The binder covers a patch near the C-terminal end of a NUDIX hydrolase from Alphaproteobacteria. Here a helix lies beside a loop, presenting a mix of hydrophobic side chains, charged groups and exposed backbone.

Target sequence: MRLYPDRPWVGIGIVIHKDDDILLIKRAKPPYAGQWSLPGGAQDLGETIFQGAYREALEETNIKTTDHRLIDIVDSIHKDENDKIEYHYTLIEVSCLYKSGTLKAMDDASAAQWVPFTKIGNYGLRDETLRIITQSYLSRNASETEE

The starting minibinder, 87 residues long: SEESEEERRRRMEELKKEVREAVEEFAKEFEDEEEKEILREGLEKVLKEDPYLHTILELLKQAWTLDLPGKKKIIKKAFLDILEENQ

Predicted starting complex, target first:
């Protein structure tokens, strides 16, 4: 339970690239049940951020990932009607590549889909999520050989 | 509160204007007229179809701000992909 926490929680968001597609999931649980977002979840005690990214991708989508890289750090802070901190995550956003596995929505995902990068805007993503996905896309494509 | 049909339409037109301006400004970075035409044709499709607007605007903003090596190649690729996608 992560509502009204005594401290910030560390969350991991994961941009998984398969060719030009990005993996999106539909959240099953509050606070954003029914909304599309990146795969991810809380960091477990005793694991590194990249180990957590690998684990969450596998748990939520059945996808094994590789080549994990840091994208950015995002503060996700939500206050209730009384200006109390209802929700506080420090989100570590991680870029990675599809390695293997057949996509299956599991755990906290009610649906999962490979989405062409150019069409991710059709999924009602938060502005910050769109920014992070775009940053990862640029990074992945900027490293390709010029020709 | 729920956004009215008119408010949504106005917001969409503002977004389209912003995207058009960004594409036109970025097109000045290209010297090849064929590449500029790809951007112009892609822009027409982007303006007709909702799924591309937010994505293209964000891509152009970041490519311009970061001035990454190969940014023109990346933007051209995104527009070619849009032009080749089924509706």
């Amino acid at each position: 339970m992560r509502l009204y926490p005594d401290r910030p929680w560390v969350g991991i968001g994961i941009v998984i690239h398969k060719d030009d597609d990005i993996l999106l999931i539909k959240r099953a649980k509050p606070p954003y049940a029914g909304q599309w977002s990146l795969p991810g979840g809380a960091q477990d005690l005793g694991e590194t951020i990249f180990q957590g990214a690998y684990r969450e991708a596998l748990e939520e989508t059945n996808i094994k990932t590789t080549d994990h890289r840091l994208i950015d750090i995002v503060d996700s802070i939500h206050k209730d009607e009384n200006d109390k901190i209802e929700y506080h995550y420090t989100l570590i956003e991680v870029s990675c590549l599809y390695k293997s596995g057949t996509l299956k929505a599991m755990d906290d995902a009610s649906a999962a889909q490979w989405v062409p990068f150019t069409k991710i805007g059709n999924y009602g993503l938060r502005d910050e999520t769109l920014r992070i996905i775009t940053q990862s896309y640029l990074s992945r494509n900027a490293s390709e050989t010029e020709e | 509160s729920e956004e009215s049909e008119e408010e949504r339409r106005r917001r969409m037109e503002e977004l389209k204007k912003e995207v058009r301006e960004a594409v036109e400004e970025f097109a000045k970075e290209f010297e090849d007229e064929e590449e500029k035409e790809i951007l112009r044709e892609g822009l027409e499709k982007v303006l007709k179809e909702d799924p591309y607007l937010h994505t293209i605007l964000e891509l152009l903003k970041q490519a311009w701000t970061l001035d990454l090596p190969g940014k023109k190649k990346i933007i051209k690729k995104a527009f070619l992909d849009i032009l080749e996608e089924n509706q």

The binder's third and fourth helices and their adjoining loops meet the target's loop at F117 to N122, its helix at L130 to A142, and its D20. Apart from D20, every residue numbered below 100 here belongs to the binder. Each design alters the parent sequence, meaning the best one so far. All structures and binding outcomes are computed estimates, and none has been measured.

## Design 1: G70Q

From what the model says, G70Q likely enhances binding. The glycine, in a binder loop, has no lasting contact with the target. Glutamine reaches across to rest against the target's A142 and hydrogen bond to its backbone, which plausibly explains the gain. G70Q joins the parent sequence.

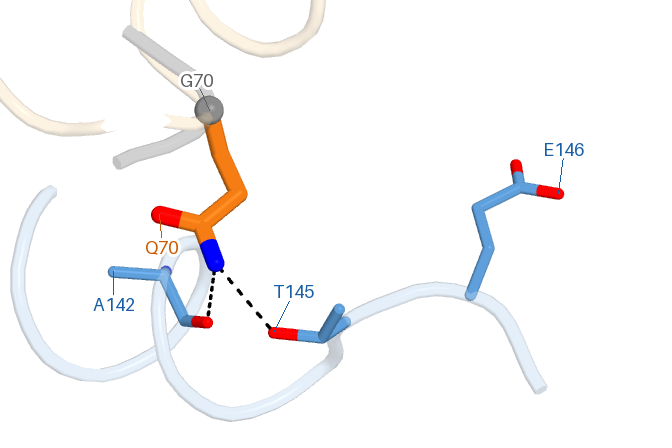
G70Q, with the old side chain in gray, the new one in orange, and target residues A142, T145 and E146 in blue. The close-ups each come from a single predicted structure, whose polar contacts are dashed; some don't hold up in repeat predictions, and the text doesn't count them.

## Design 2: Q62W

Against the target, the Q62W form is predicted to perform far worse than the parent sequence. Q62, on helix 3, hydrogen bonds to the backbone of the target's R131 and Q135 and lies against T134, Q135 and L138. Tryptophan still touches that helix but gives up the hydrogen bonds and L138, while the binder's E58 loses R131. The large, rigid ring may keep the helices from settling together. Q62 stays.

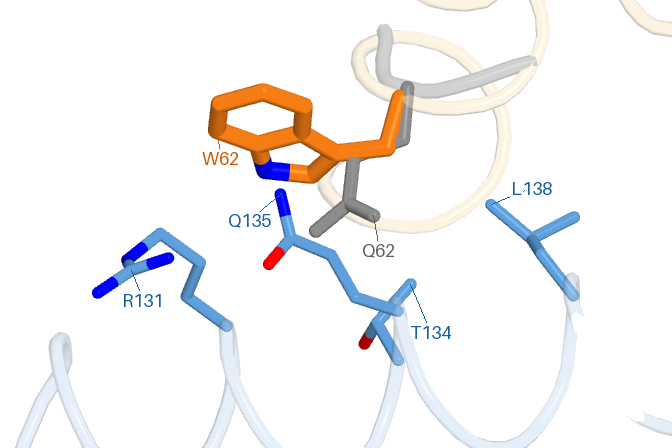
Q62W beside target residues R131, T134, Q135 and L138.

## Design 3: D81P

There is reason to expect that D81P makes binding weaker. D81, on helix 4, sits close to the target's D20, another negative charge. Proline removes that repulsion but makes no stable contact, and the binder's E85 trades its hydrogen bond to T118 for a salt bridge with K119. Proline lacks the backbone NH that a helix relies on, so distortion probably outweighs the relief. The substitution is dropped.

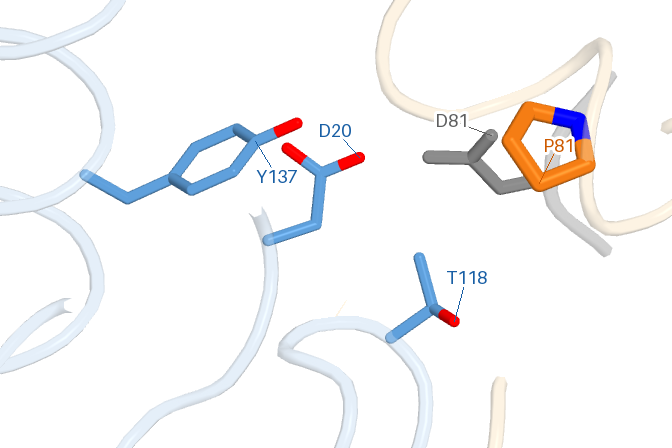
D81P with target residues D20, T118 and Y137.

## Design 4: K77I

Taken on its own, K77I appears to disfavor binding in the model. K77, on helix 4, forms a salt bridge with the target's D20. Isoleucine, shorter and uncharged, only grazes Y137 and N141. The missing charge pair is the likely cost, and the parent sequence keeps its lysine.

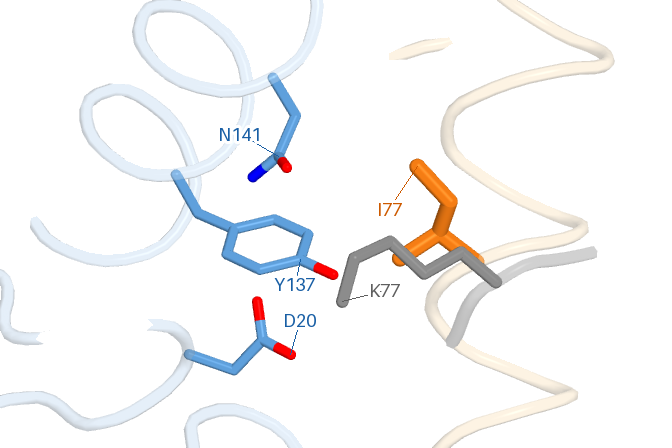
K77I near target residues D20, Y137 and N141.

## Design 5: L59M

If L59M is made, the binder is expected to bind the target less well. From helix 3, L59 nestles among the target's F117, T134, Y137 and L138. Methionine retains only L138, and the binder's Q70 shifts from A142 to E144. Both side chains are hydrophobic, which suggests that leucine's branched shape matters here. L59 is retained.

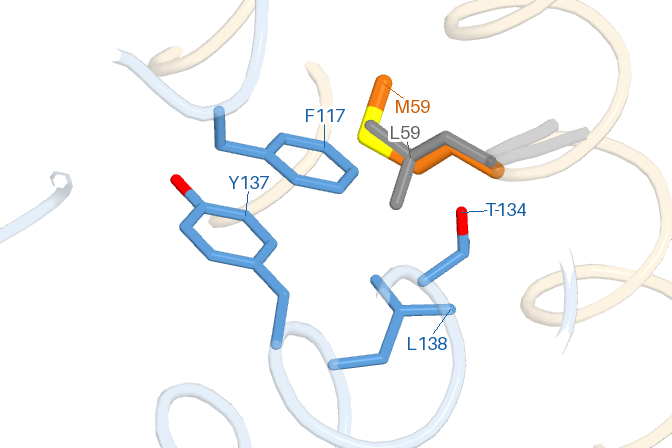
L59M among target residues F117, T134, Y137 and L138.

## Design 6: Q62A+Q70W+A78L+E85Q

Here is the call for Q62A+Q70W+A78L+E85Q: predicted binding is sharply down. In the parent sequence, Q62 and Q70 hydrogen bond to the target's backbone, E85 bonds to T118, and A78 on helix 4 brushes T118 and Y137. The variant cannot be placed reliably on the target, so its contacts are unknown and no single substitution can be blamed. None is kept.

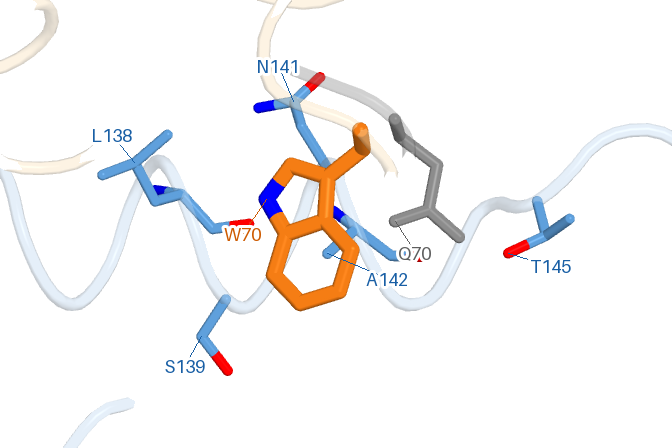
Q70W, with the variant laid onto the earlier design's pose, near target residues L138, N141 and A142.

## Design 7: P51E+H54I

The model suggests that P51E+H54I likely enhances binding. P51, in the loop before helix 3, touches the target's N122. Glutamate keeps that contact and adds a salt bridge to K119. On helix 3, H54 hardly reaches L130, whereas isoleucine settles against the target's G121, where the absence of a side chain leaves room to approach.

The binder's T55 also gains a hydrogen bond to the T118 backbone, although L68 and E85 lose some packing. Either substitution could be responsible, and both enter the parent sequence.

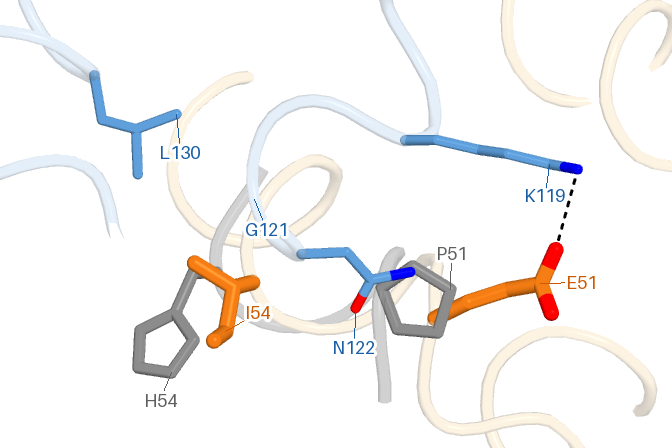
P51E+H54I with target residues K119, G121, N122 and L130.

## Design 8: E58N+D81N

The E58N+D81N form is computed to perform worse than the parent sequence. E58, on helix 3, lies along the target's L130, R131 and T134, while the shorter asparagine only skims L130 and T134. Nearby, the binder's L59 loses T134 and Q62 loses its hydrogen bond to R131. N81 replaces repulsion from the target's D20 with a hydrogen bond, which looks helpful. That points to position 58 as the cost, though this pair cannot prove it. Both are discarded.

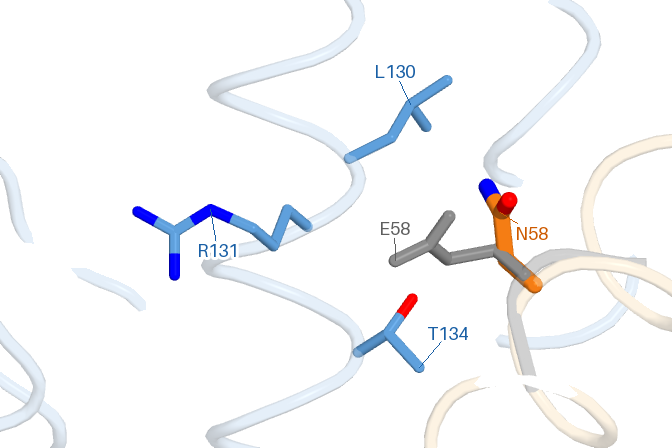
E58N facing target residues L130, R131 and T134.

## Design 9: E85A

There is reason to expect that E85A makes binding neither stronger nor weaker. E85, in the binder's tail, hydrogen bonds to the target's T118, and alanine has no persistent contact. A polar bond at the rim may be worth little because water can replace it. The parent sequence is unchanged.

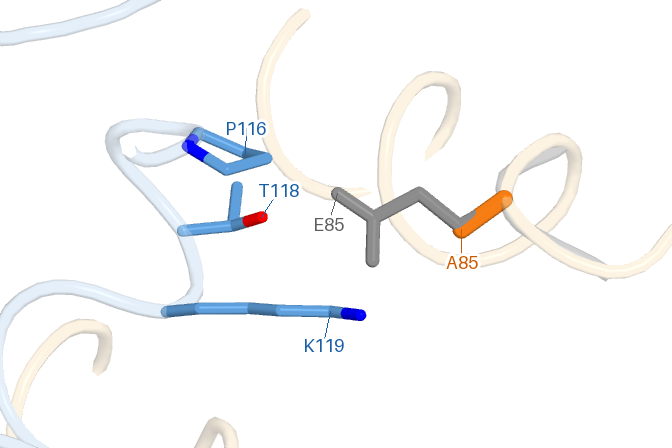
E85A near target residues P116, T118 and K119.

## Design 10: E58M+Q62L+A78V+D81L

Taken together, E58M+Q62L+A78V+D81L appears to favor binding in the model. M58 covers the target's L130, R131 and T134 as glutamate did, but without a charge. L62 gives up glutamine's hydrogen bonds and fits against R131, T134 and Q135. On helix 4, V78 makes firm contact with the target's Y137, which alanine scarcely reached, and L81 rests on D20 and T118 without aspartate's repulsion.

Elsewhere in the binder, L68 regains L138, K77 adds a hydrogen bond to N141, and L59 loses Y137. More buried hydrophobic surface and less repulsion probably explain the gain, but the credit belongs to the set. All four are carried forward.

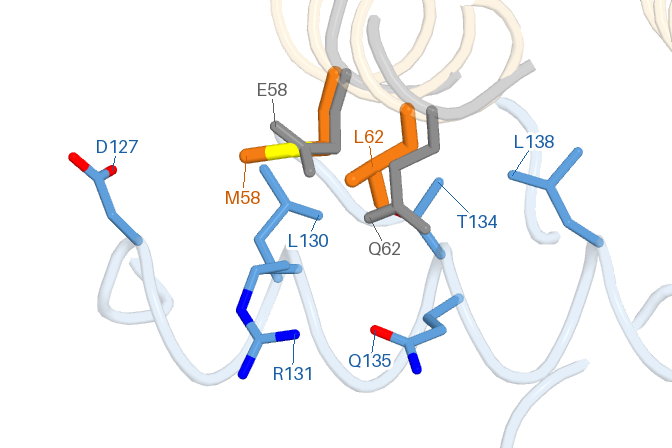
E58M+Q62L against target residues L130, R131, T134 and Q135.

## Design 11: E85I

With E85I, the binder is predicted to bind about equally well. The hydrogen bond to the target's T118 disappears, and isoleucine finds no steady partner. As with alanine, the loss seems to matter little. E85 remains.

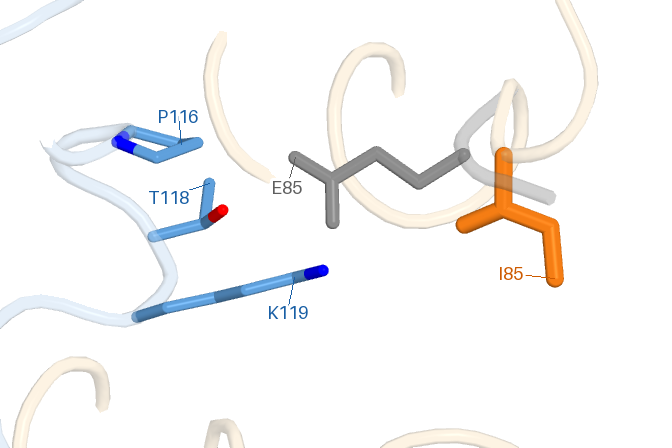
E85I beside target residues P116, T118 and K119.

## Design 12: T55S+I74V+K77A+E85M

The call for T55S+I74V+K77A+E85M is that modelled binding is far down. In the parent sequence, T55 on helix 3 fits against the target's F117, T118 and I120 and hydrogen bonds to that loop's backbone. I74 on helix 4 contacts L138, N141 and A142, K77 engages D20 and N141, and E85 bonds to T118.

No dependable bound arrangement emerges for the variant. Trimming three well-connected side chains is a plausible cause, especially as position 85 has tolerated change, but their effects cannot be separated. The set is rejected.

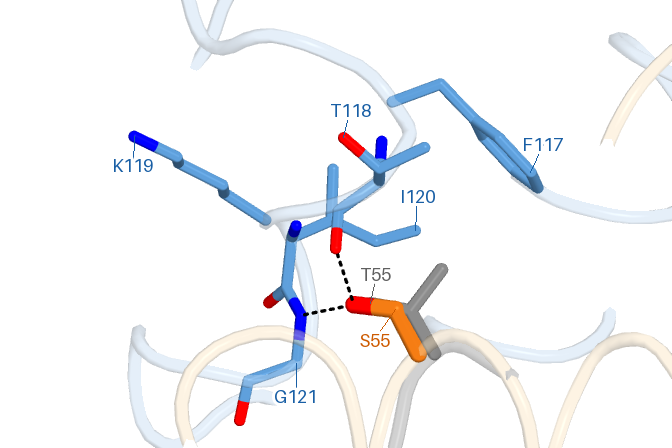
T55S with target residues F117 through G121.

## Design 13: M58Y+L66K+I74L+L81E

From what the model says, M58Y+L66K+I74L+L81E likely diminishes binding greatly. Y58 keeps the target's L130 and hydrogen bonds to D127, but abandons R131 and T134. E81 bonds to Y137 while returning a negative charge to the neighborhood of D20. Position 66 on helix 3 is marginal before and after, and L74 has the same partners as isoleucine. The lost packing at 58 and repulsion at 81 are therefore the likeliest causes, though neither is tested alone. The parent sequence stands.

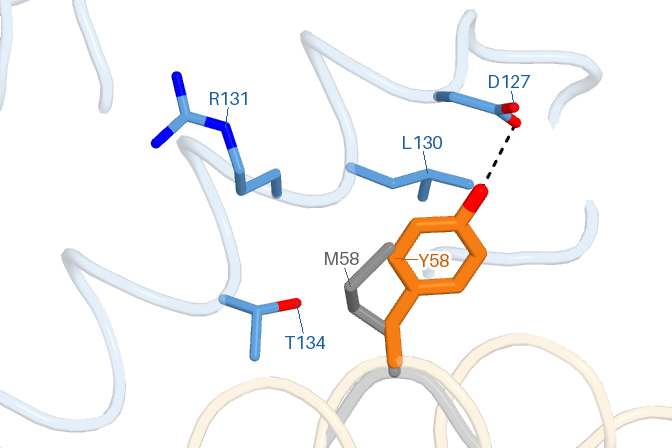
M58Y with target residues D127, L130, R131 and T134.

## Design 14: M58L+L68M

Against the target, the M58L+L68M form is predicted to perform worse than the parent sequence. Of methionine's partners, L58 reaches only L130, and M68, in a binder loop, loses leucine's contact with L138. The binder's I54 and T55 also lose contacts with the target's G121 and I120. Leucine may be too short at 58, although position 68 could contribute. Neither substitution is adopted.

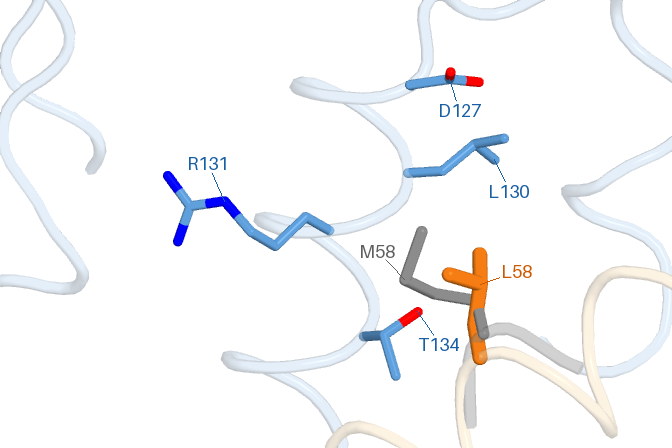
M58L alongside target residues D127, L130, R131 and T134.

## Design 15: E51Q

There is reason to expect that E51Q leaves binding about as strong as before. Like E51, glutamine lies against the target's K119 and makes a backbone hydrogen bond to N122, but it cannot form the salt bridge. That charge pair therefore seems dispensable. The parent sequence keeps E51.

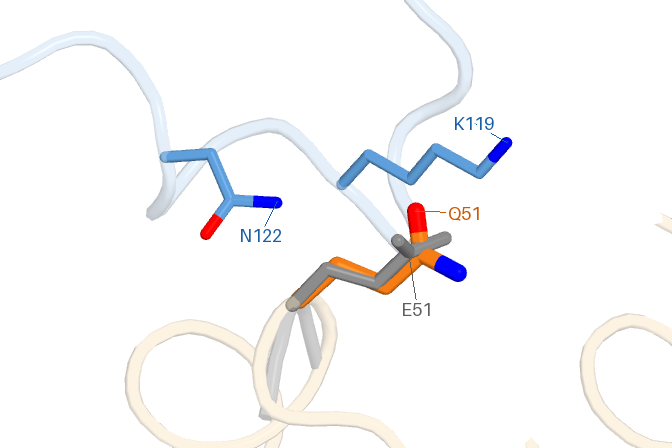
E51Q next to target residues K119 and N122.

## Design 16: L59S

On its own, L59S appears to disfavor binding in the prediction. Small, polar serine keeps the target's L138 but loses F117 and T134, and the binder's E51 and I54 lose contacts with the target's loop. As with methionine, the hydrophobic patch is probably less well filled. Leucine stays.

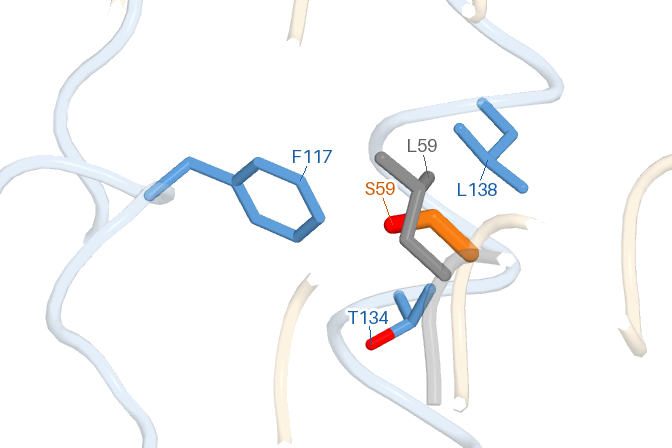
L59S with target residues F117, T134 and L138.

## What this target wants

The best sequence is design 10, which carries P51E+H54I+E58M+Q62L+G70Q+A78V+D81L. It is predicted to bind far better than the starting minibinder, with a confidently modelled interface.

Final sequence: SEESEEERRRRMEELKKEVREAVEEFAKEFEDEEEKEILREGLEKVLKEDEYLITILMLLKLAWTLDLPQKKKIIKKVFLLILEENQ

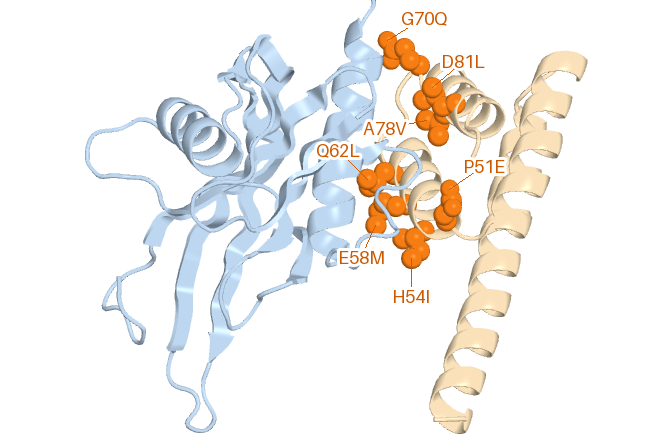
The final complex, with the target in pale blue, the binder in pale orange, and side chains that differ from the start as orange spheres.

The predictions favor a closely fitted, mostly hydrophobic face on the binder's helix 3. The clearest case is leucine at 59, against the target's F117, T134 and L138. Methionine at 58 and leucine at 62 extend that face along the target's helix, while isoleucine at 54 and a hydrogen-bonding threonine at 55 meet its loop. On helix 4, the favored design has aliphatic side chains at 74, 78 and 81. Except at 59, the support for these choices comes from contacts and grouped substitutions.

Around this core, the predictions favor lysine at 77 to pair with the target's D20 and glutamine at 70 to reach the A142 backbone. The charges at binder positions 51 and 85 appear optional. The predictions argue against tryptophan at 62, proline at 81, and methionine or serine at 59. More tentatively, they also argue against an acidic residue facing D20, and against side chains at 58 that fail to span the target's L130, R131 and T134.